# Substitutions in a nanobody against a Chloroflexota glutaredoxin family protein

Target, a glutaredoxin family protein from Chloroflexota: MSREVTLYTRSDCGLCNEAIEELWMLRGSLGFTLVSRNVDDDPALIERYNDVVPVIAVGDHVVAHAPIDFTNLRDALSAALG

Starting nanobody, numbered sequentially along the chain: QVQLVESGGALVQPGGSLRLSCAASGFTDDDYYLRWYRQAPGKEREWVAGMDIRLGYKSYEDSVKGRFTISRDDARNTVYLQMNSLKPEDTAVYYCNVLDGTEYWGQGTQVTVSS

This is the structural model for those sequences.
Amino acid sequence: MSREVTLYTRSDCGLCNEAIEELWMLRGSLGFTLVSRNVDDDPALIERYNDVVPVIAVGDHVVAHAPIDFTNLRDALSAALG
Amino acid sequence: QVQLVESGGALVQPGGSLRLSCAASGFTDDDYYLRWYRQAPGKEREWVAGMDIRLGYKSYEDSVKGRFTISRDDARNTVYLQMNSLKPEDTAVYYCNVLDGTEYWGQGTQVTVSS
Repeated sequence: MSREVTLYTRSDCGLCNEAIEELWMLRGSLGFTLVSRNVDDDPALIERYNDVVPVIAVGDHVVAHAPIDFTNLRDALSAALG
Repeated sequence: QVQLVESGGALVQPGGSLRLSCAASGFTDDDYYLRWYRQAPGKEREWVAGMDIRLGYKSYEDSVKGRFTISRDDARNTVYLQMNSLKPEDTAVYYCNVLDGTEYWGQGTQVTVSS
């Protein structure tokens, strides 16, 4: 059931574009649903992720967070999605 | 069949405002991410702003934050870039870009900020 990848961002995240680009392209090859969440919209998300945005997760499992190593991201996502 | 058409580029004075439009057609749903890029002469193309079309989340490159606003007309498949407090360094060709698993580019619209 966990074919959903969540990207946690902030409104003023200059580094988020690289993560967005990679995830939107990987969505085509790995076949997942990509959901973006702005942590500024939810105090619980701010508390959890504020210092480490962008964060890439599958369910509650954080696959990567800033600074993201894009060289391994595909393999990490593939493993997390099963 | 996917088409991106930018418009609104013009010559403006420093401190002025412009609104760019990107008309996106050929998509079957709102499940795509739309971005604005710009390229000044002799420089590499740089990301400016982006928007998750389905969810409405927005992000901005640091140098434009607070001056530029990305928005969408829900009744039309048109995304805008409102550019305020324009500076000469904002002079560039502005490109609309879309990601949906494939990457699409528009042809660009020229913005010139000069006194």

All structures and outcomes here are computed, and none comes from a measurement.

## Trial 1: D52E+L55S

In the binder's CDR2, D52 only grazes target W24 and S36, while L55 rests against S36. The thing to know about D52E+L55S is that it strengthens the predicted interaction, making this variant the current lead.

E52 packs against and hydrogen-bonds to both W24 and S36, also reaching the S36 backbone, while S55 makes little contact. Glutamate's extra methylene plausibly brings the carboxylate within bonding distance, though the two substitutions share the credit.

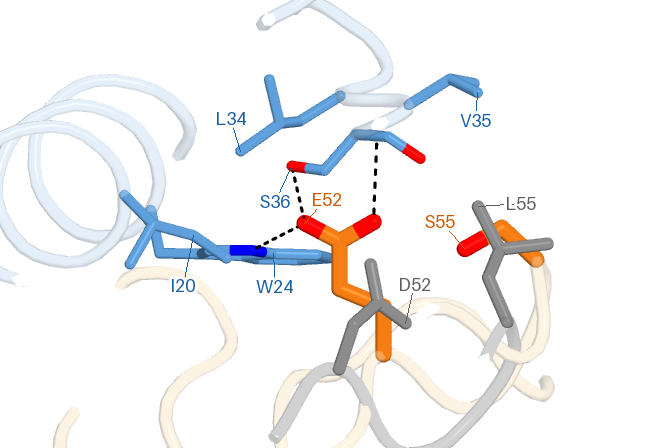
D52E+L55S near target W24 and S36, with old side chains gray, new ones orange and target residues blue. Here and below, any dashes link polar atoms that lie close in one sampled model; a bond that most other predictions lack is treated as absent in the text.

## Trial 2: Y33W+L99R

Binder Y33, in CDR1, lies against target I20 and W24, and L99, in CDR3, against W24 and M25. In the Y33W+L99R variant, the modelled hold on the target is far weaker, so the pair is dropped.

No reliable binding arrangement emerges. A bulkier ring might crowd this largely nonpolar helical surface, and arginine might bury a charge against it. Either could be responsible.

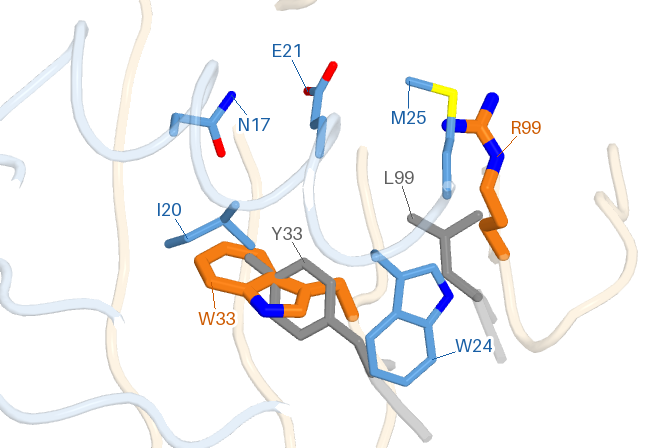
Y33W+L99R beside target I20, W24 and M25.

## Trial 3: D31E+E52L

Binder D31, in CDR1, forms a salt bridge with target R27, while E52 hydrogen-bonds to W24 and S36. Following D31E+E52L, the binder is expected to bind much less tightly, and neither substitution is kept.

The model cannot place this variant with confidence. Leucine cannot form E52's side-chain hydrogen bonds, which makes it a suspect, but the longer acid at position 31 may also contribute.

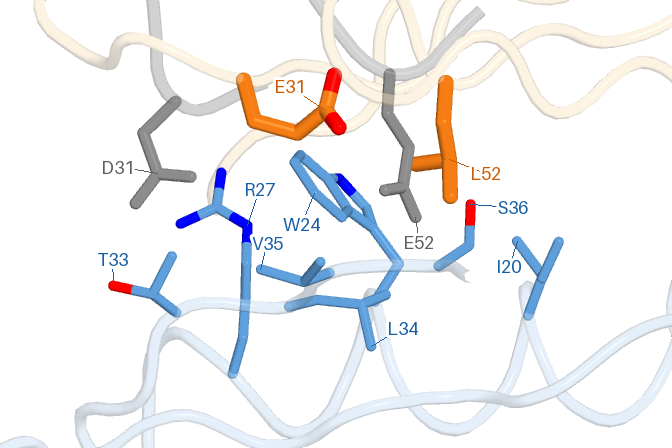
D31E+E52L with target W24, R27 and S36.

## Trial 4: Y32I

The binder's Y32, in CDR1, only brushes target W24. With Y32I in place, the binder roughly matches the current lead in the prediction, and tyrosine stays.

Isoleucine makes the same marginal contact, suggesting that the aromatic ring here adds little to the interface.

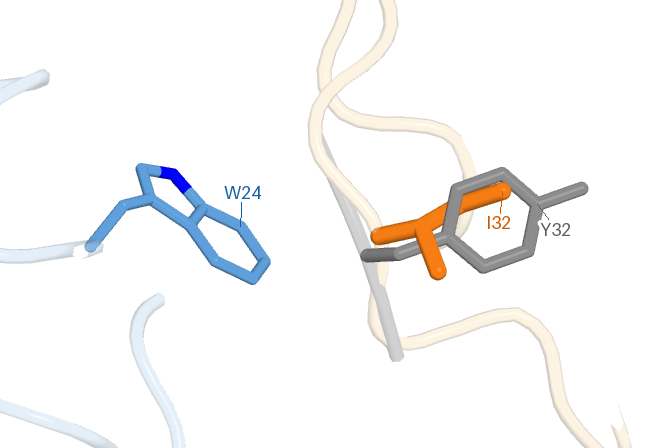
Y32I near target W24.

## Trial 5: E52S

Binder E52 spans target W24, on a helix, and S36, on a strand. The E52S change badly hurts predicted binding and is discarded.

The complex no longer has a dependable structure. Serine can hydrogen-bond, but it is uncharged and probably too short to connect these partners. Because it changes alone, this trial shows that position 52 matters in its own right.

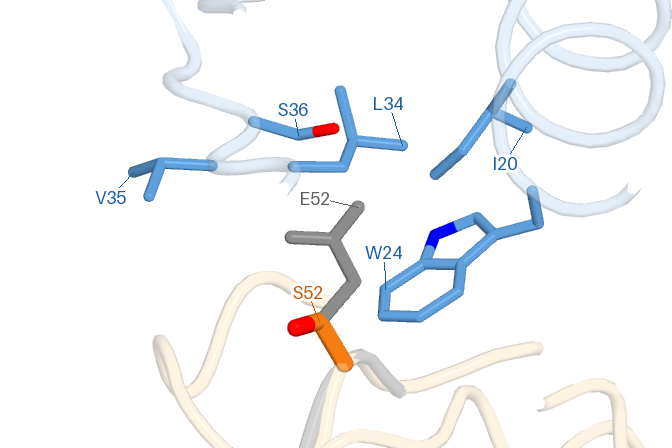
E52S laid onto the earlier design's pose, near target W24 and S36.

## Trial 6: D100M+G101V

In CDR3, binder D100 hydrogen-bonds to target R27 through a backbone contact, and G101 skims W24, M25 and G28. Per the model, D100M+G101V leaves affinity about the same, and the current lead stands.

M100 only grazes W24 and R27, and V101 only G28. Extra nonpolar bulk presumably earns little when it finds no surface to pack against.

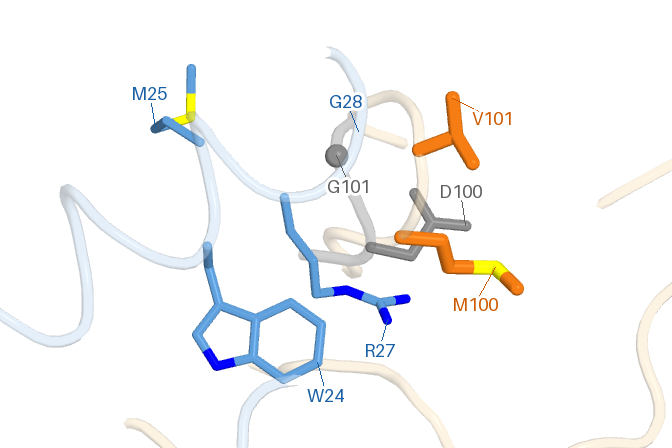
D100M+G101V near target W24, R27 and G28.

## Trial 7: Y57Q

Binder Y57, in CDR2, hydrogen-bonds to target T9 and contacts T9, I20, S36, R37 and N38. The thing to know about Y57Q here is that it leaves the computed interaction roughly unchanged, so it is not adopted.

Q57 covers only S36 and N38, but forms a hydrogen bond to N38. That bond may offset some of the lost ring contact.

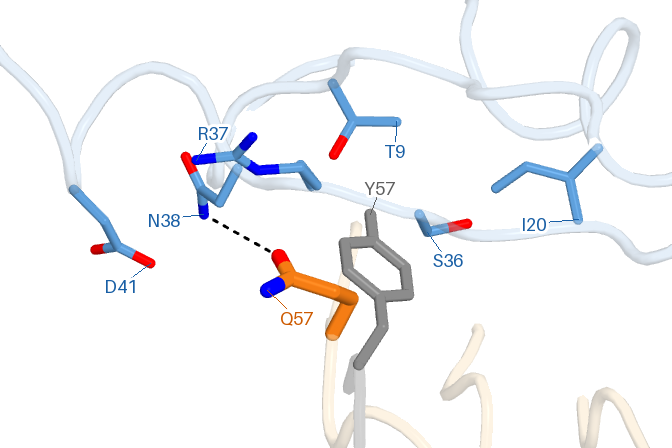
Y57Q among target T9, I20, S36 and N38.

## Trial 8: I53T

Binder I53, in CDR2, has no persistent contact with the target. In the I53T variant, the predicted hold on the target is stronger, and this becomes the current lead.

T53 has no persistent contact either. Elsewhere, binder D100 trades its backbone hydrogen bond with target R27 for a salt bridge. A more polar side chain might affect how CDR2 settles, but the local contacts do not explain the gain.

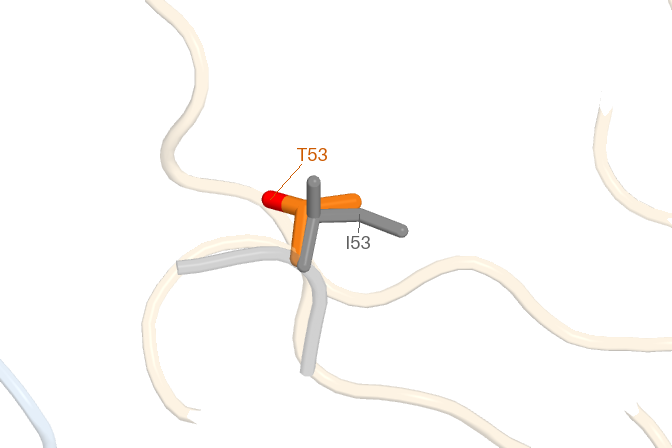
I53T, with no target residue close enough to be drawn.

## Trial 9: Y57A

Binder Y57 now covers target T9, I20, S36 and R37, still hydrogen-bonding to T9. Following Y57A, the binder is expected to bind less tightly, so tyrosine is retained.

Alanine scarcely reaches S36, and the binder shifts on the target. Binder E52 also loses its packing against W24 and its bond to the S36 backbone. The large ring likely helps position its neighbors as well as supplying contact itself.

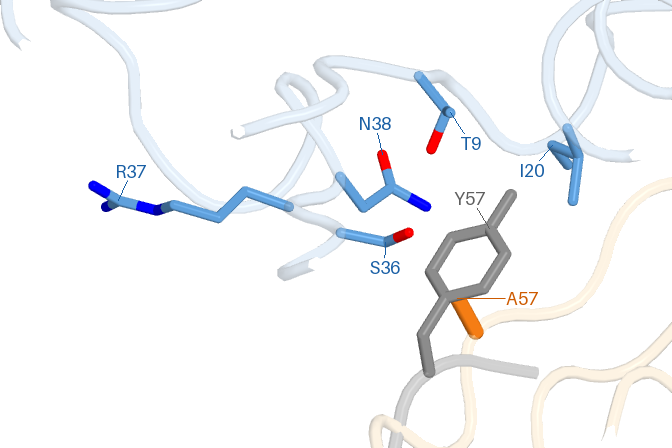
Y57A with target T9, I20, S36 and R37.

## Trial 10: E52Q

Binder E52 lies against target I20, W24 and S36, hydrogen-bonding to the last two. With E52Q in place, the binder underperforms the current lead in the model, and glutamate stays.

Q52 still packs against W24 and bonds to S36, and it adds a bond to the L34 backbone, but the hydrogen bond to W24 is gone. Glutamine has glutamate's length, so reach alone seems insufficient. A charged carboxylate may be the better acceptor for the tryptophan's ring NH.

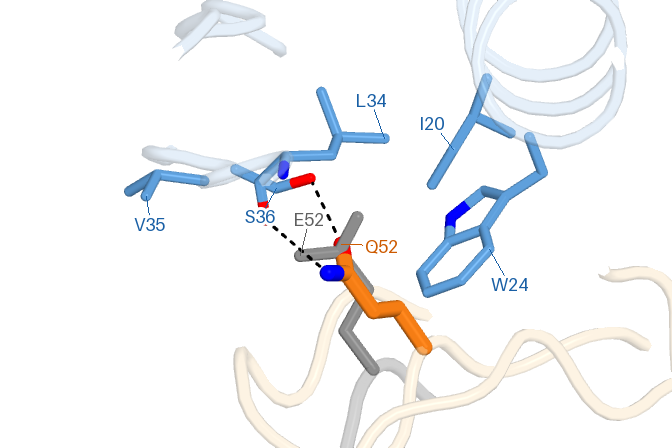
E52Q near target W24, L34 and S36.

## Trial 11: Y33S

The ring of binder Y33 sits against target I20 and W24. The Y33S change greatly weakens predicted binding and is rejected.

No trustworthy complex is obtained. Serine keeps a hydroxyl but removes the ring, probably leaving a gap over two hydrophobic side chains.

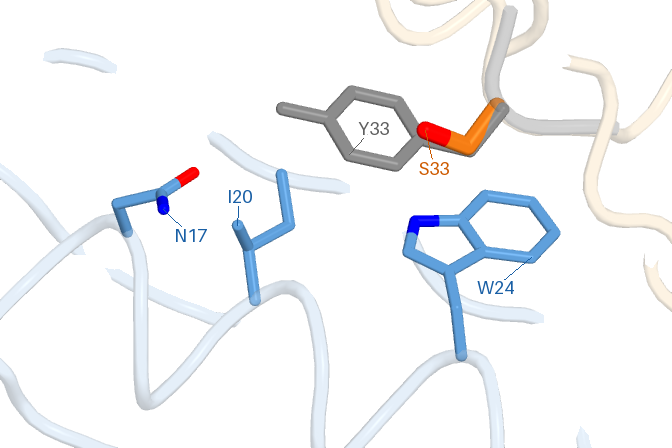
Y33S laid onto the earlier design's pose, beside target I20 and W24.

## Trial 12: L99G

Binder L99 nestles against E21, W24 and M25 on the target helix. Per the model, L99G lowers affinity, so leucine remains.

Glycine retains only a faint contact with W24. Lost nonpolar packing is the likely cost, perhaps compounded by a more flexible CDR3.

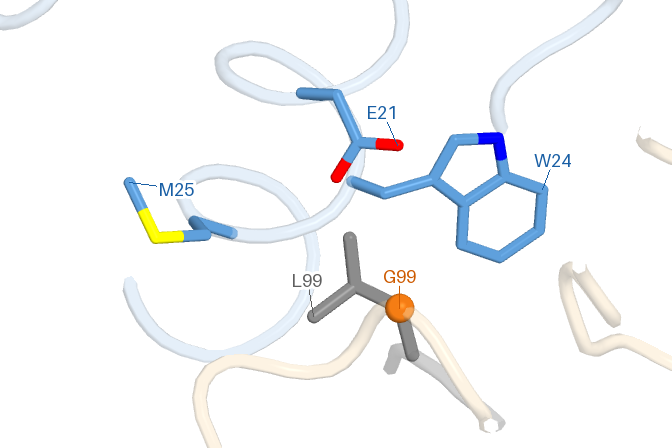
L99G opposite target E21, W24 and M25.

## Trial 13: Y33F+Y57K

Binder Y33 contacts target I20 and W24, while Y57 bonds to T9 and covers I20, S36 and R37. The thing to know about Y33F+Y57K is that it sharply weakens the predicted interaction, and both tyrosines are kept.

The variant has no convincing placement on the target. Phenylalanine removes only a hydroxyl, whereas lysine swaps a ring for a flexible, positive chain near target R37. Lysine looks more disruptive, but the pair cannot establish that, or show that F33 is tolerated.

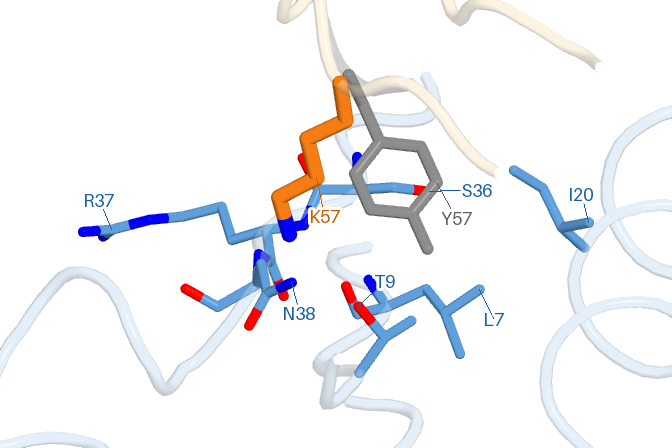
Y57K laid onto the earlier design's pose, near target T9, I20, S36 and R37.

## Trial 14: Y57Q

Glutamine again replaces binder Y57, with its contacts to target T9, I20, S36 and R37, this time in a binder carrying T53. In this Y57Q variant, the modelled hold on the target is weaker, and the current lead is unchanged.

Q57 touches S36 and N38 without the hydrogen bond seen in trial 7, and binder E52 loses some of its contact with S36. Lost ring packing may now go uncompensated. A substitution that is neutral in one design can be costly in a close relative.

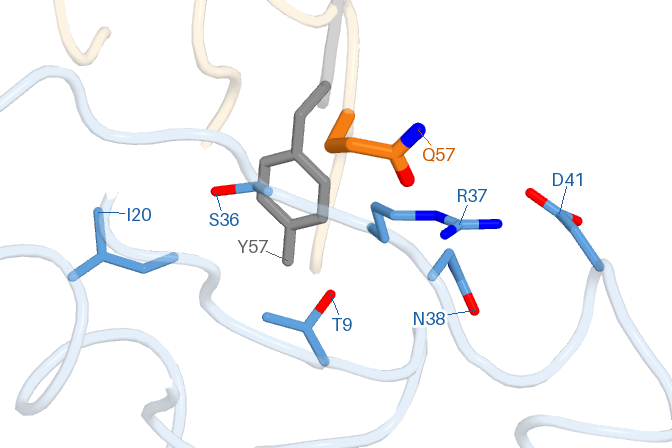
Y57Q with target T9, S36, R37 and N38.

## Trial 15: D31N

Binder D31 makes a salt bridge to target R27. Following D31N, the binder is predicted to bind more tightly, and this variant becomes the current lead.

N31 gives up the salt bridge and packs against W24, while binder Y33, S55 and Y57 gain contact with target E21, S36 and C16, respectively. Binder D100 still pairs with R27, so a second acid may be unnecessary, and a neutral amide may be easier to bury beside tryptophan.

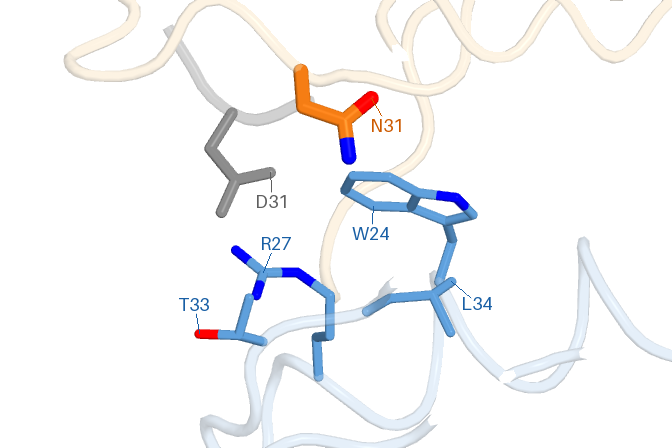
D31N near target W24 and R27.

## Trial 16: E52M

Binder E52 now packs against target I20 and W24 and hydrogen-bonds to W24 and S36. With E52M in place, the binder's computed affinity falls below the current lead's, and the substitution is dropped.

Methionine spreads over I20, W24, L34, V35 and S36 but makes neither hydrogen bond. Broader contact apparently cannot replace well-placed polar bonds here.

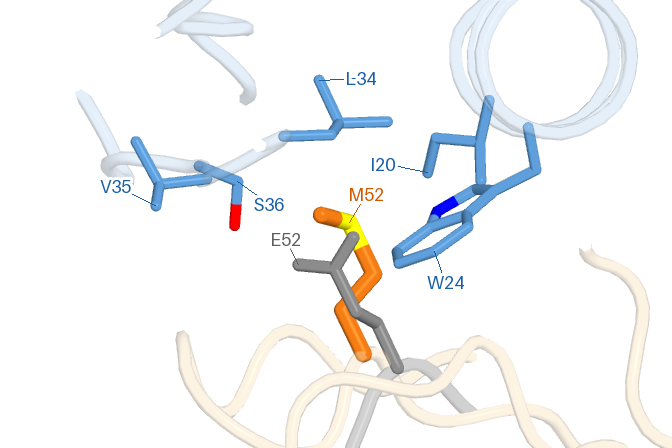
M52, from E52M, among target I20, W24, L34, V35 and S36.

## Trial 17: L99S

Binder L99 still rests on target E21, W24 and M25. The L99S change hurts predicted binding and is not carried forward.

Serine, like glycine, hardly reaches W24. Since serine is less flexible than glycine and also falls short, missing hydrophobic bulk is the simpler explanation for both.

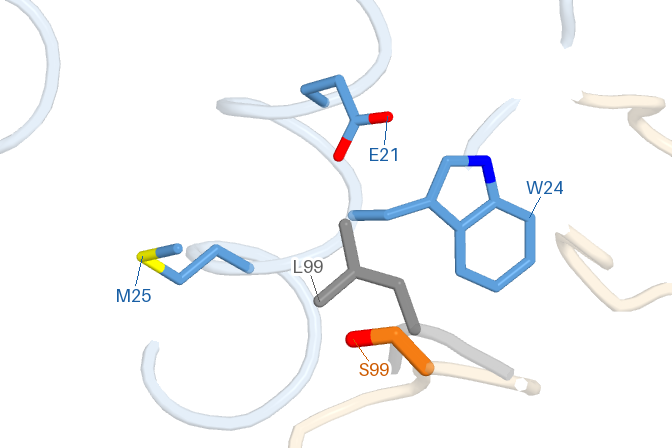
L99S opposite target E21, W24 and M25.

## The final design and what the target favors

The best design overall carries D31N+D52E+I53T+L55S. It is predicted to bind far better than the starting nanobody, with a confidently modelled interface.

Final sequence: QVQLVESGGALVQPGGSLRLSCAASGFTDDNYYLRWYRQAPGKEREWVAGMETRSGYKSYEDSVKGRFTISRDDARNTVYLQMNSLKPEDTAVYYCNVLDGTEYWGQGTQVTVSS

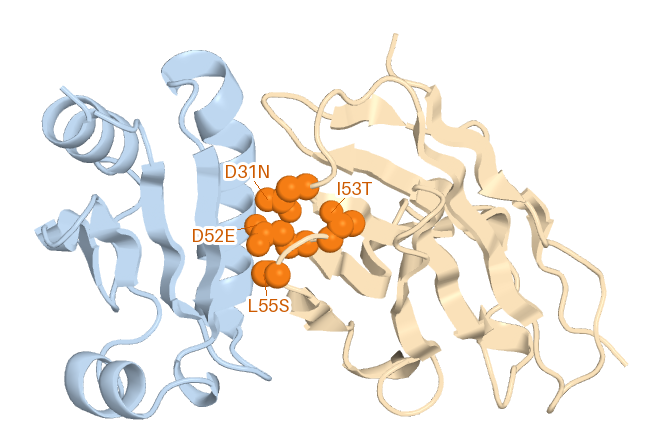
The final complex, with the target pale blue, the binder pale orange and side chains that differ from the start as orange spheres.

The predictions favor a binder that surrounds target W24 and covers the neighboring I20, E21 and M25. Tyrosine at binder position 33 and leucine at 99 supply this packing, and small replacements fare poorly at both. Position 52 favors glutamate, which seems to combine the reach and charge needed to bond with W24 and S36. Tyrosine is the most dependable choice at 57, where it finally contacts target T9, C16, N17 and I20.

Around this core, the model prefers asparagine to aspartate at binder position 31 and, for unclear reasons, threonine to isoleucine at 53. S55 is never assessed alone. Salt bridges join binder R35 to target E21 and binder D100 to target R27, though neither is tested in isolation. Changes at 32, and at 100 and 101 together, make little difference.

The predictions argue against shrinking positions 33, 57 or 99 and against neutral side chains at 52, even ones that touch more of the target. Y33W+L99R, D31E+E52L and Y33F+Y57K are best avoided as pairs, with the blame within each unresolved.